Worked problems in binder design against an HPr family phosphocarrier protein

The target is an HPr family phosphocarrier protein from Paenibacillaceae, and the binder is a 91-residue minibinder.

Target sequence: MATKKIVIRLSEDKTIAELGKILTGFNSEVMIKKNEGVHYKEANLKSILGLINLRLNNGDGVTIEGVGEEAEEAVEVVATFLGGTR

Starting binder sequence, the first parent: EEEEEEEEEEEEEEEEELKELARDVKRFLKEVKKMPIDEQIMLLRWLIEDIKEELKRLSPGSPRAKKAYKSFLKYVKRELKEAEKKFRKEQ

Co-folded model of the target and the binder:
């Protein structure tokens, strides 16, 4: 199991569609968890529809969790994509 | 009487959420159209399967959500057919 907390920082060339493409390379289950005030939103990234529905915006704090064979790599790739290198 | 007011409020919230989802799906599809055709096909097939799964999970008491997801499914299937046609022509 791997977990990482980040703040969303997407550049203009990084889209949800590109993230979806990247995720097809992993067998791991990756979850993104996001607070919306009193409500809690989460999506399993095996579901592209779930990812679309999260409506991730720059400045949002999220927790990325992964389980499975490639969990640490998958979480790192997703976290780097969504939070970016500085 | 109070139940009717709560039900109307929930329907308005659901309607707004479904409108936002429709907008997000359209934005996603615009992003996909910029990608190589083989990647478009892969992502469109994935989205179709996800919509089908969600339709299976919706209860009979969710007619607006079912209608919206059926509409998404029809739209994305049309986009997939167009992408598959282009891919075959390029072979």
């Amino acid at each position: 199991m791997a977990t990482k907390k980040i703040v969303i920082r997407l550049s203009e060339d990084k889209t949800i569609a590109e993230l979806g493409k990247i995720l097809t390379g992993f067998n791991s289950e990756v979850m993104i968890k996001k607070n919306e005030g009193v409500h809690y939103k989460e999506a399993n990234l095996k579901s592209i529809l779930g990812l679309i529905n999260l409506r991730l915006n720059n400045g949002d704090g999220v927790t990325i969790e992964g389980v499975g064979e490639e969990a640490e790599e998958a979480v790192e790739v997703v976290a780097t994509f969504l939070g970016g290198t500085r | 009487e109070e139940e009717e007011e709560e039900e109307e409020e929930e329907e308005e919230e659901e309607e707004e959420e479904l409108k936002e989802l429709a907008r997000d799906v359209k934005r996603f599809l615009k992003e996909v159209k910029k990608m190589p055709i083989d990647e478009q096909i892969m992502l469109l097939r994935w989205l179709i399967e996800d919509i089908k799964e969600e339709l299976k999970r919706l209860s009979p008491g969710s007619p607006r959500a079912k209608k919206a997801y059926k509409s998404f499914l029809k739209y994305v299937k049309r986009e997939l057919k167009e992408a598959e046609k282009k891919f075959r022509k390029e072979q």

Every structure and every effect on binding described here is computed; none of these binders has been made or tested in a laboratory.

1. Problem. E31 lies in helix 1 of the binder. The substitution E31->M replaces a charged side chain with a nonpolar one of similar length. How does the variant compare with the parent? Solution. It is predicted to destabilize the complex, so the parent keeps E31. In the parent, E31 lies against the target's T15 and its side chain hydrogen-bonds to the backbone of the target's A17. M31 still touches T15 but loses the hydrogen bond, which a methionine side chain cannot replace. That loss probably outweighs the new contact between the binder's D24 and the target's I52. The binder's M35 also loses its contact with the target's K21.

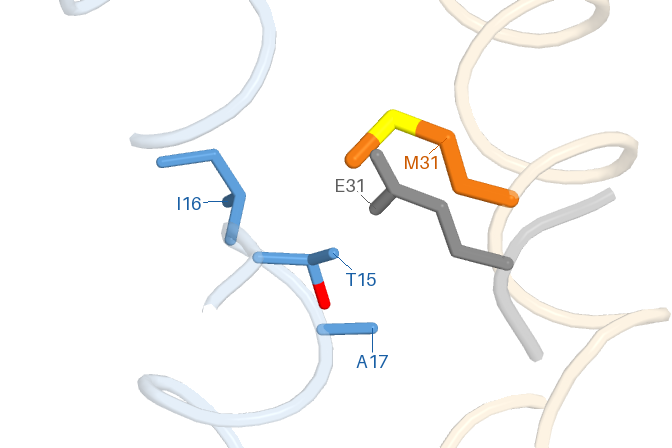
Close-up of E31->M, with the old side chain in gray, the new one in orange and the target's T15, I16 and A17 in blue. Only one of the repeated predictions is pictured each time, with dashes for its possible hydrogen bonds; the text goes by what most predictions agree on, which may be fewer bonds.

2. Problem. V25 is also in helix 1 of the binder. V25->I adds one carbon to a nonpolar side chain. Does the model favor the longer residue? Solution. Yes, the variant comes out ahead in the prediction and becomes the new parent. V25 only grazes the target's I52, while I25 reaches both L49 and I52, still lightly. Nearby, the binder's L47 gains a contact with I52. A likely reason is that the extra nonpolar bulk suits this greasy patch of the target, though the change in contact is small.

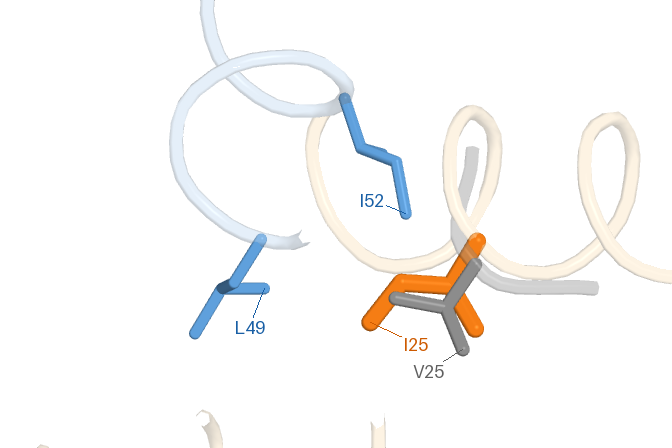
Close-up of V25->I, with the target's L49 and I52.

3. Problem. W46 sits in helix 2 of the binder. W46->K exchanges a large aromatic side chain for a flexible, positively charged one. What does this do to the predicted binding? Solution. Almost nothing: the variant is level with the parent, which is kept. This is surprising, because W46 covers the target's G20, T24, K46, S47 and I48, and K46 of the binder retains only I48. The side chain's hydrogen bond to the backbone of the target's own K46 survives in both, which may help to explain the tie. Elsewhere, the binder's E54 gains contact with the target's L49, while the binder's D50 loses its hydrogen bond to the target's S47.

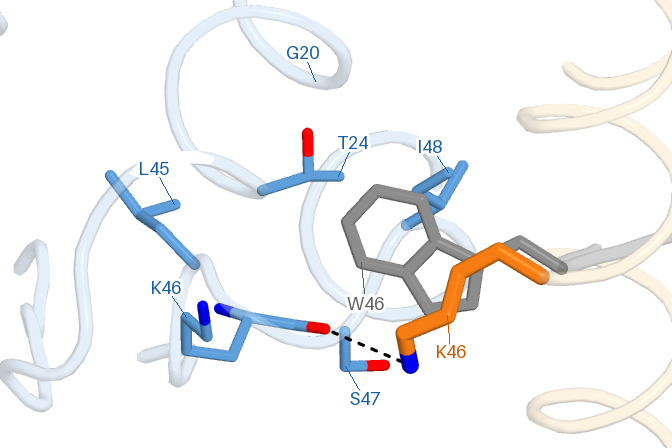
Close-up of W46->K, with the target's G20, T24, L45, K46, S47 and I48.

4. Problem. L21 is in helix 1 of the binder. L21->W puts a much bulkier aromatic group in place of leucine. Is the larger side chain an improvement? Solution. No, the variant is less likely to bind, by the model, and L21 stays in the parent. Taken alone, the position seems to gain: L21 touches the target's N53, and W21 touches both L49 and N53. Its surroundings change too, however. The binder's E20 no longer rests on the target's R55, and the binder's L47 loses I52, while the binder's I51 picks up L49. The bulk of tryptophan may disturb neighbors that were already well placed.

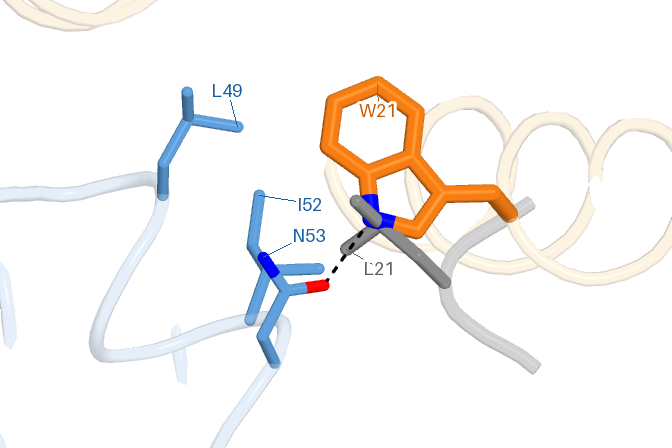
Close-up of L21->W, with the target's L49, I52 and N53.

5. Problem. E1 is the first residue of the binder, in a loop. E1->S swaps a negative charge for a small, neutral, polar side chain. Can a substitution here shift the prediction? Solution. It can: the variant is predicted to stabilize the complex relative to the parent, and S1 is carried forward. Neither E1 nor S1 keeps any lasting contact with the target, and no other contact changes. The interface therefore does not explain the gain. The substitution does remove one charge from a strongly negative stretch of the binder, but whether that matters is unclear.

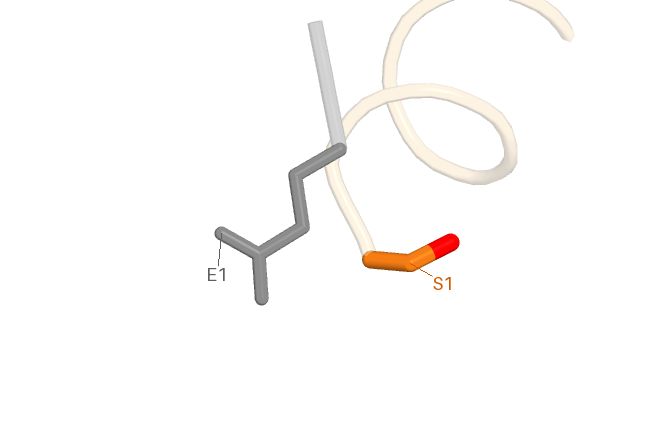
Close-up of E1->S, where no target residue is close enough to be drawn.

6. Problem. K86 belongs to helix 3 of the binder. K86->A trims a long, positively charged side chain to a single methyl group. Does the model respond? Solution. Hardly at all; the variant and the parent are about equal, and the parent is unchanged. Neither K86 nor A86 has a stable contact with the target, so the interface has nothing to lose here. The result fits a position away from the binding surface.

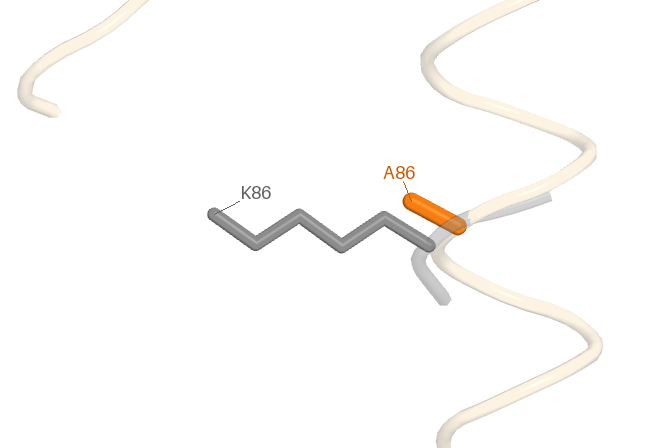
Close-up of K86->A, where no target residue is close enough to be drawn.

7. Problem. K85 is the neighboring residue in helix 3 of the binder. K85->A likewise removes a positive charge and most of the side chain. Is the outcome different one position along? Solution. No clear difference from the parent is predicted, and K85 remains. Lysine and alanine are both out of steady contact with the target, and the rest of the interface is the same. As at position 86, the simplest reading is that this side chain takes no direct part in binding.

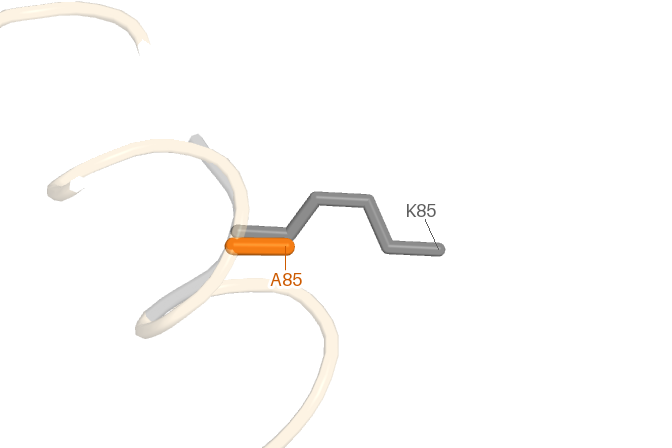
Close-up of K85->A, where no target residue is close enough to be drawn.

8. Problem. E20 lies in helix 1 of the binder. E20->L replaces a negatively charged side chain with a nonpolar one. Which does the model prefer? Solution. It prefers leucine: the variant is more likely to bind, by the model, and is the parent from here on. The contacts alone would suggest otherwise. E20 rests on the target's R55 and forms a salt bridge with it, whereas L20 keeps only the touch. The binder's D24 loses its salt bridge with R55 as well. The contacts do not account for the gain, but they do suggest that a charge pair at this spot is not essential.

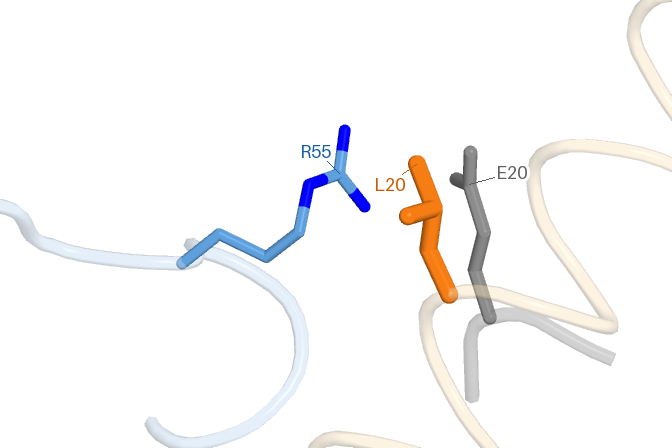
Close-up of E20->L, with the target's R55.

9. Problem. L43 is in helix 2 of the binder. L43->D puts a short, negatively charged side chain where a nonpolar one was. Does the complex tolerate it? Solution. It does not; the variant falls far behind in the prediction, and the parent keeps L43. Leucine lies against the target's A17 and G20. D43 gives up both and forms a salt bridge with the target's K21 instead. The binder's E31 also loses its contact with T15 and its hydrogen bonds to the backbone of I16 and A17. New contacts from the binder's I51 and Y69 to L49 do not make up for this. Probably a charged group is a poor match for the nonpolar surface at A17.

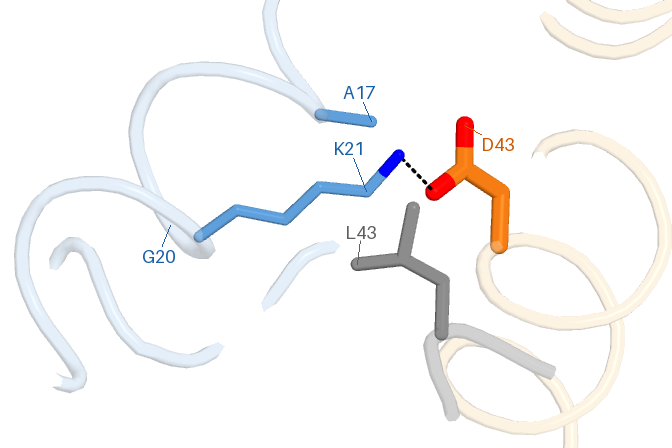
Close-up of L43->D, with the target's A17, G20 and K21.

10. Problem. E39 is near the start of helix 2 of the binder. E39->T exchanges a negative charge for a smaller, neutral, polar side chain. What is the cost or benefit? Solution. Neither is evident: the variant is on a par with the parent, which carries on unchanged. E39 touches the target's K21 and forms a salt bridge with it. T39 still touches K21 but, having no charge, cannot form the salt bridge. The pairing therefore seems to add little to the predicted binding.

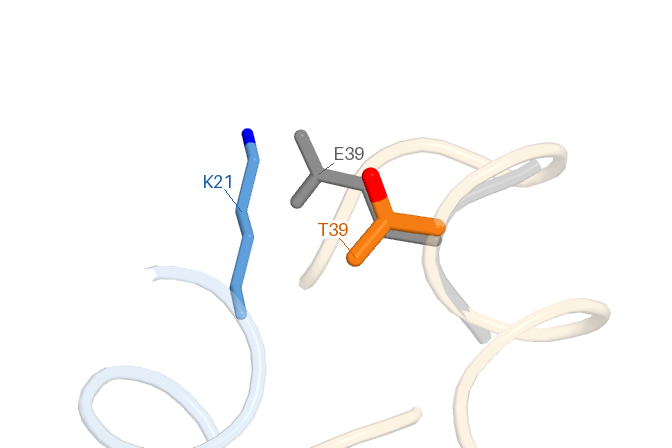
Close-up of E39->T, with the target's K21.

11. Problem. Position 31 in helix 1 of the binder comes up again. E31->A removes the charge and most of the side chain's length. How does this shorter replacement fare? Solution. It comes out behind in the prediction, and E31 is retained. In the current parent, E31 touches the target's T15 and hydrogen-bonds to the backbone of both I16 and A17. A31 keeps only the contact with T15. Methionine at this position also lost its hydrogen bonding and also fell behind, so the likely common cause is the missing polar group rather than the length of the side chain.

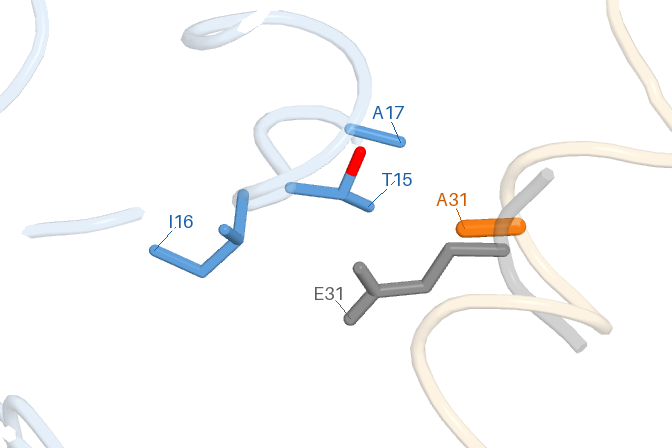
Close-up of E31->A, with the target's T15, I16 and A17.

12. Problem. D50 is in helix 2 of the binder. D50->N keeps nearly the same size and shape but removes the negative charge. Does the charge matter? Solution. Apparently not much, since the variant is predicted to bind about as well as the parent, which stays in place. D50 touches the target's S47 and L49, hydrogen-bonds to S47, and hydrogen-bonds to the backbone of I48 and L49. N50 drops only the bond to S47. Asparagine is polar too, and the backbone bonds it preserves may be why so little changes.

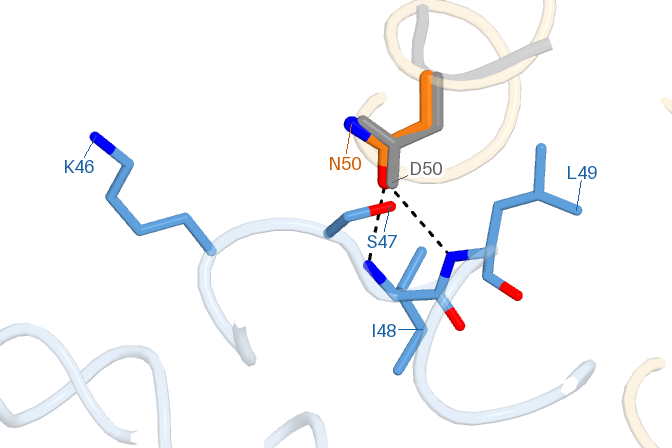
Close-up of D50->N, with the target's K46, S47, I48 and L49.

13. Problem. L47 lies in helix 2 of the binder. L47->F replaces a branched nonpolar side chain with a larger aromatic one. Is this a fair exchange? Solution. Not by the model, which predicts that the variant strongly destabilizes the complex; the parent keeps L47. Both side chains touch the target's I48, L49 and I52, so the direct contacts look intact. The losses are nearby: the binder's L21 leaves N53, D24 leaves R55, and E31 loses its hydrogen bond to the backbone of I16. D24 gains I52 and E54 gains L49. The larger ring may fit less well among these neighbors.

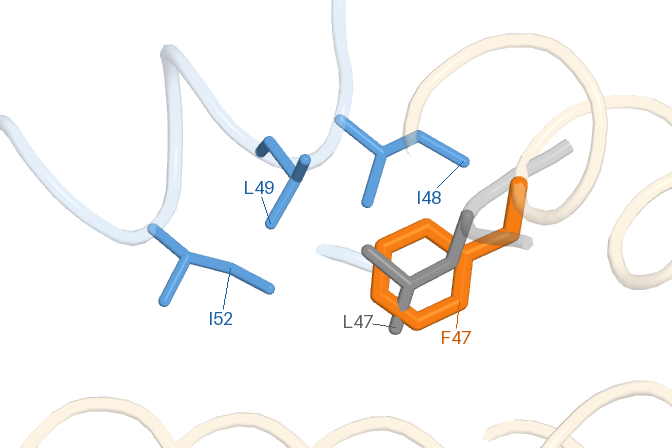
Close-up of L47->F, with the target's I48, L49 and I52.

14. Problem. The same helix 2 position is tested with L47->Y, which brings an aromatic ring and a hydroxyl group. Does the added polarity change the picture? Solution. The variant is much less likely to bind, by the model, and L47 remains in the parent. Y47 holds I48 and L49 of the target but loses I52. The binder's L21 again leaves N53, and E31 again loses its bond to the backbone of I16. D24 trades its packing against R55 for a salt bridge and gains I52, while M42 gains K21. Since phenylalanine also did badly, the size of the ring is a plausible shared problem.

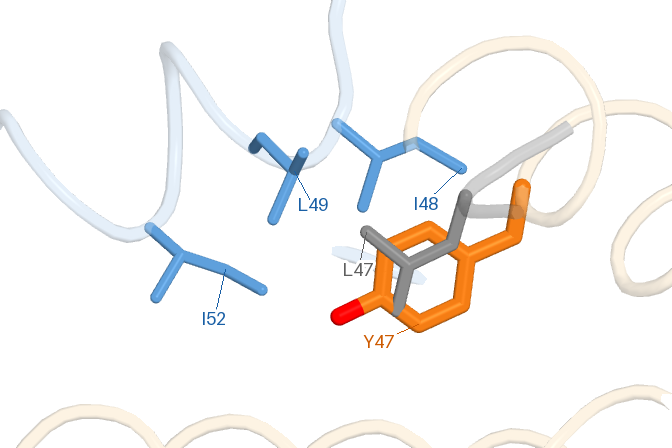
Close-up of L47->Y, with the target's I48, L49 and I52.

15. Problem. I25, in helix 1 of the binder, is replaced by a smaller side chain with a hydroxyl group in I25->T. How sensitive is this edge position? Solution. Very sensitive, it seems: the variant drops well behind the parent in the prediction, and I25 stays. Isoleucine brushes the target's L49 and I52, and T25 brushes only I52. The binder's L21 also loses N53, although M42 gains K21 and E54 gains L49. Threonine is more polar and smaller than isoleucine, which probably suits this nonpolar patch less, but such light contacts hardly explain so large a drop.

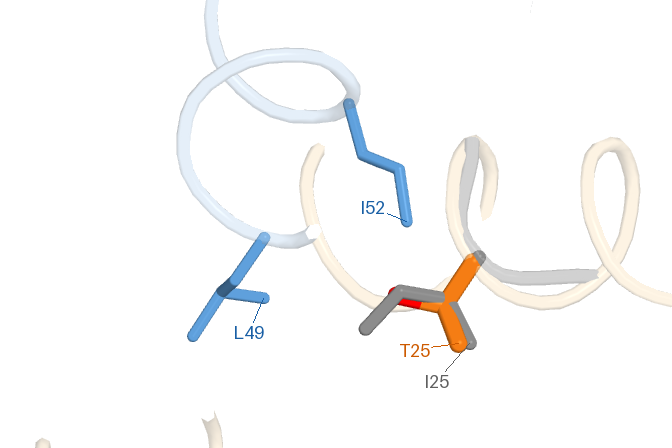
Close-up of I25->T, with the target's L49 and I52.

16. Problem. L43, in helix 2 of the binder, is substituted once more. L43->Y introduces a large aromatic side chain with a polar end. Can it take leucine's place? Solution. The prediction says no, by a wide margin, and the parent is unchanged. Y43 keeps the target's A17 and adds a hydrogen bond to its backbone, but loses G20. The binder's E31 loses its hydrogen bonds to the backbone of I16 and A17, and M35 loses A17. A bulky ring probably crowds this spot, and the single new hydrogen bond does not compensate.

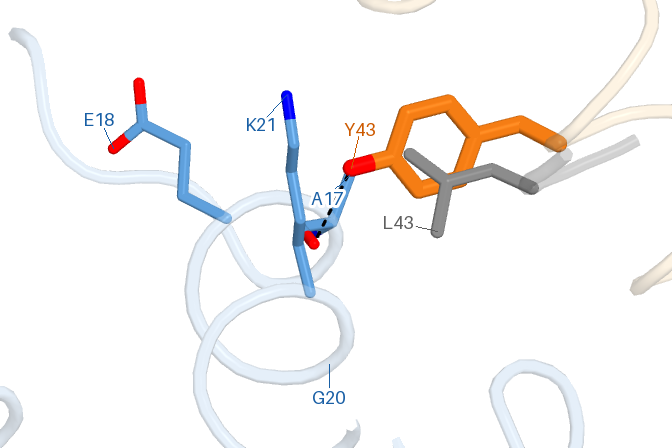
Close-up of L43->Y, with the target's A17, E18, G20 and K21.

The best design by prediction is the last parent, which carries E1->S, E20->L and V25->I and is predicted to bind far better than the starting binder.

Final binder sequence: SEEEEEEEEEEEEEEEELKLLARDIKRFLKEVKKMPIDEQIMLLRWLIEDIKEELKRLSPGSPRAKKAYKSFLKYVKRELKEAEKKFRKEQ

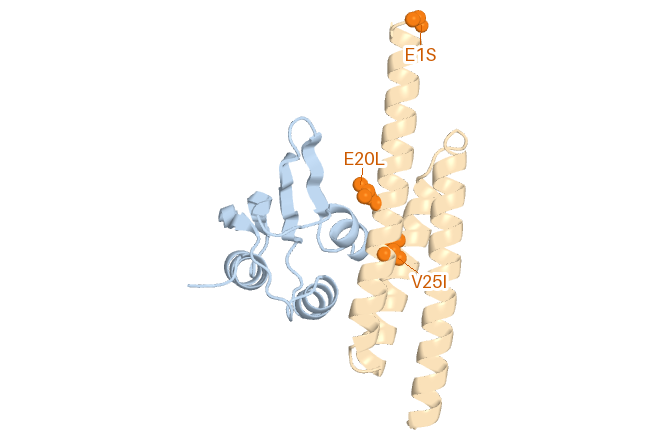
The whole final complex, with the target in pale blue, the binder in pale orange and the side chains changed from the start (S1, L20 and I25) as orange spheres.

What this target wants from a binder

The predictions favor a nonpolar core built from helices 1 and 2. At positions 43 and 47 of the binder, leucine is the best choice tried. It faces A17 and G20 of the target from position 43, and I48, L49 and I52 from position 47. Aromatic rings at either position, or a charge at 43, are predicted to be very costly. Position 21 also favors leucine over tryptophan. Position 25 favors isoleucine over valine and, more strongly, over threonine.

Among the polar positions, E31 is the one to protect. Both substitutions that remove its hydrogen bonding to the target's backbone near I16 and A17 are predicted to weaken binding. Position 50 accepts asparagine in place of aspartate, which keeps the hydrogen bonds to the backbone of I48 and L49.

Salt bridges appear less important here. Losing the one between E39 and K21 changes little, and leucine at position 20 is favored despite the loss of charge pairing with R55. Position 46 tolerates lysine in place of tryptophan, so a large contact area is not always decisive. Helix 3 positions 85 and 86 look free to vary, at least to alanine. The benefit of serine at position 1 has no explanation in the contacts, so it is better treated as an observation than as a rule.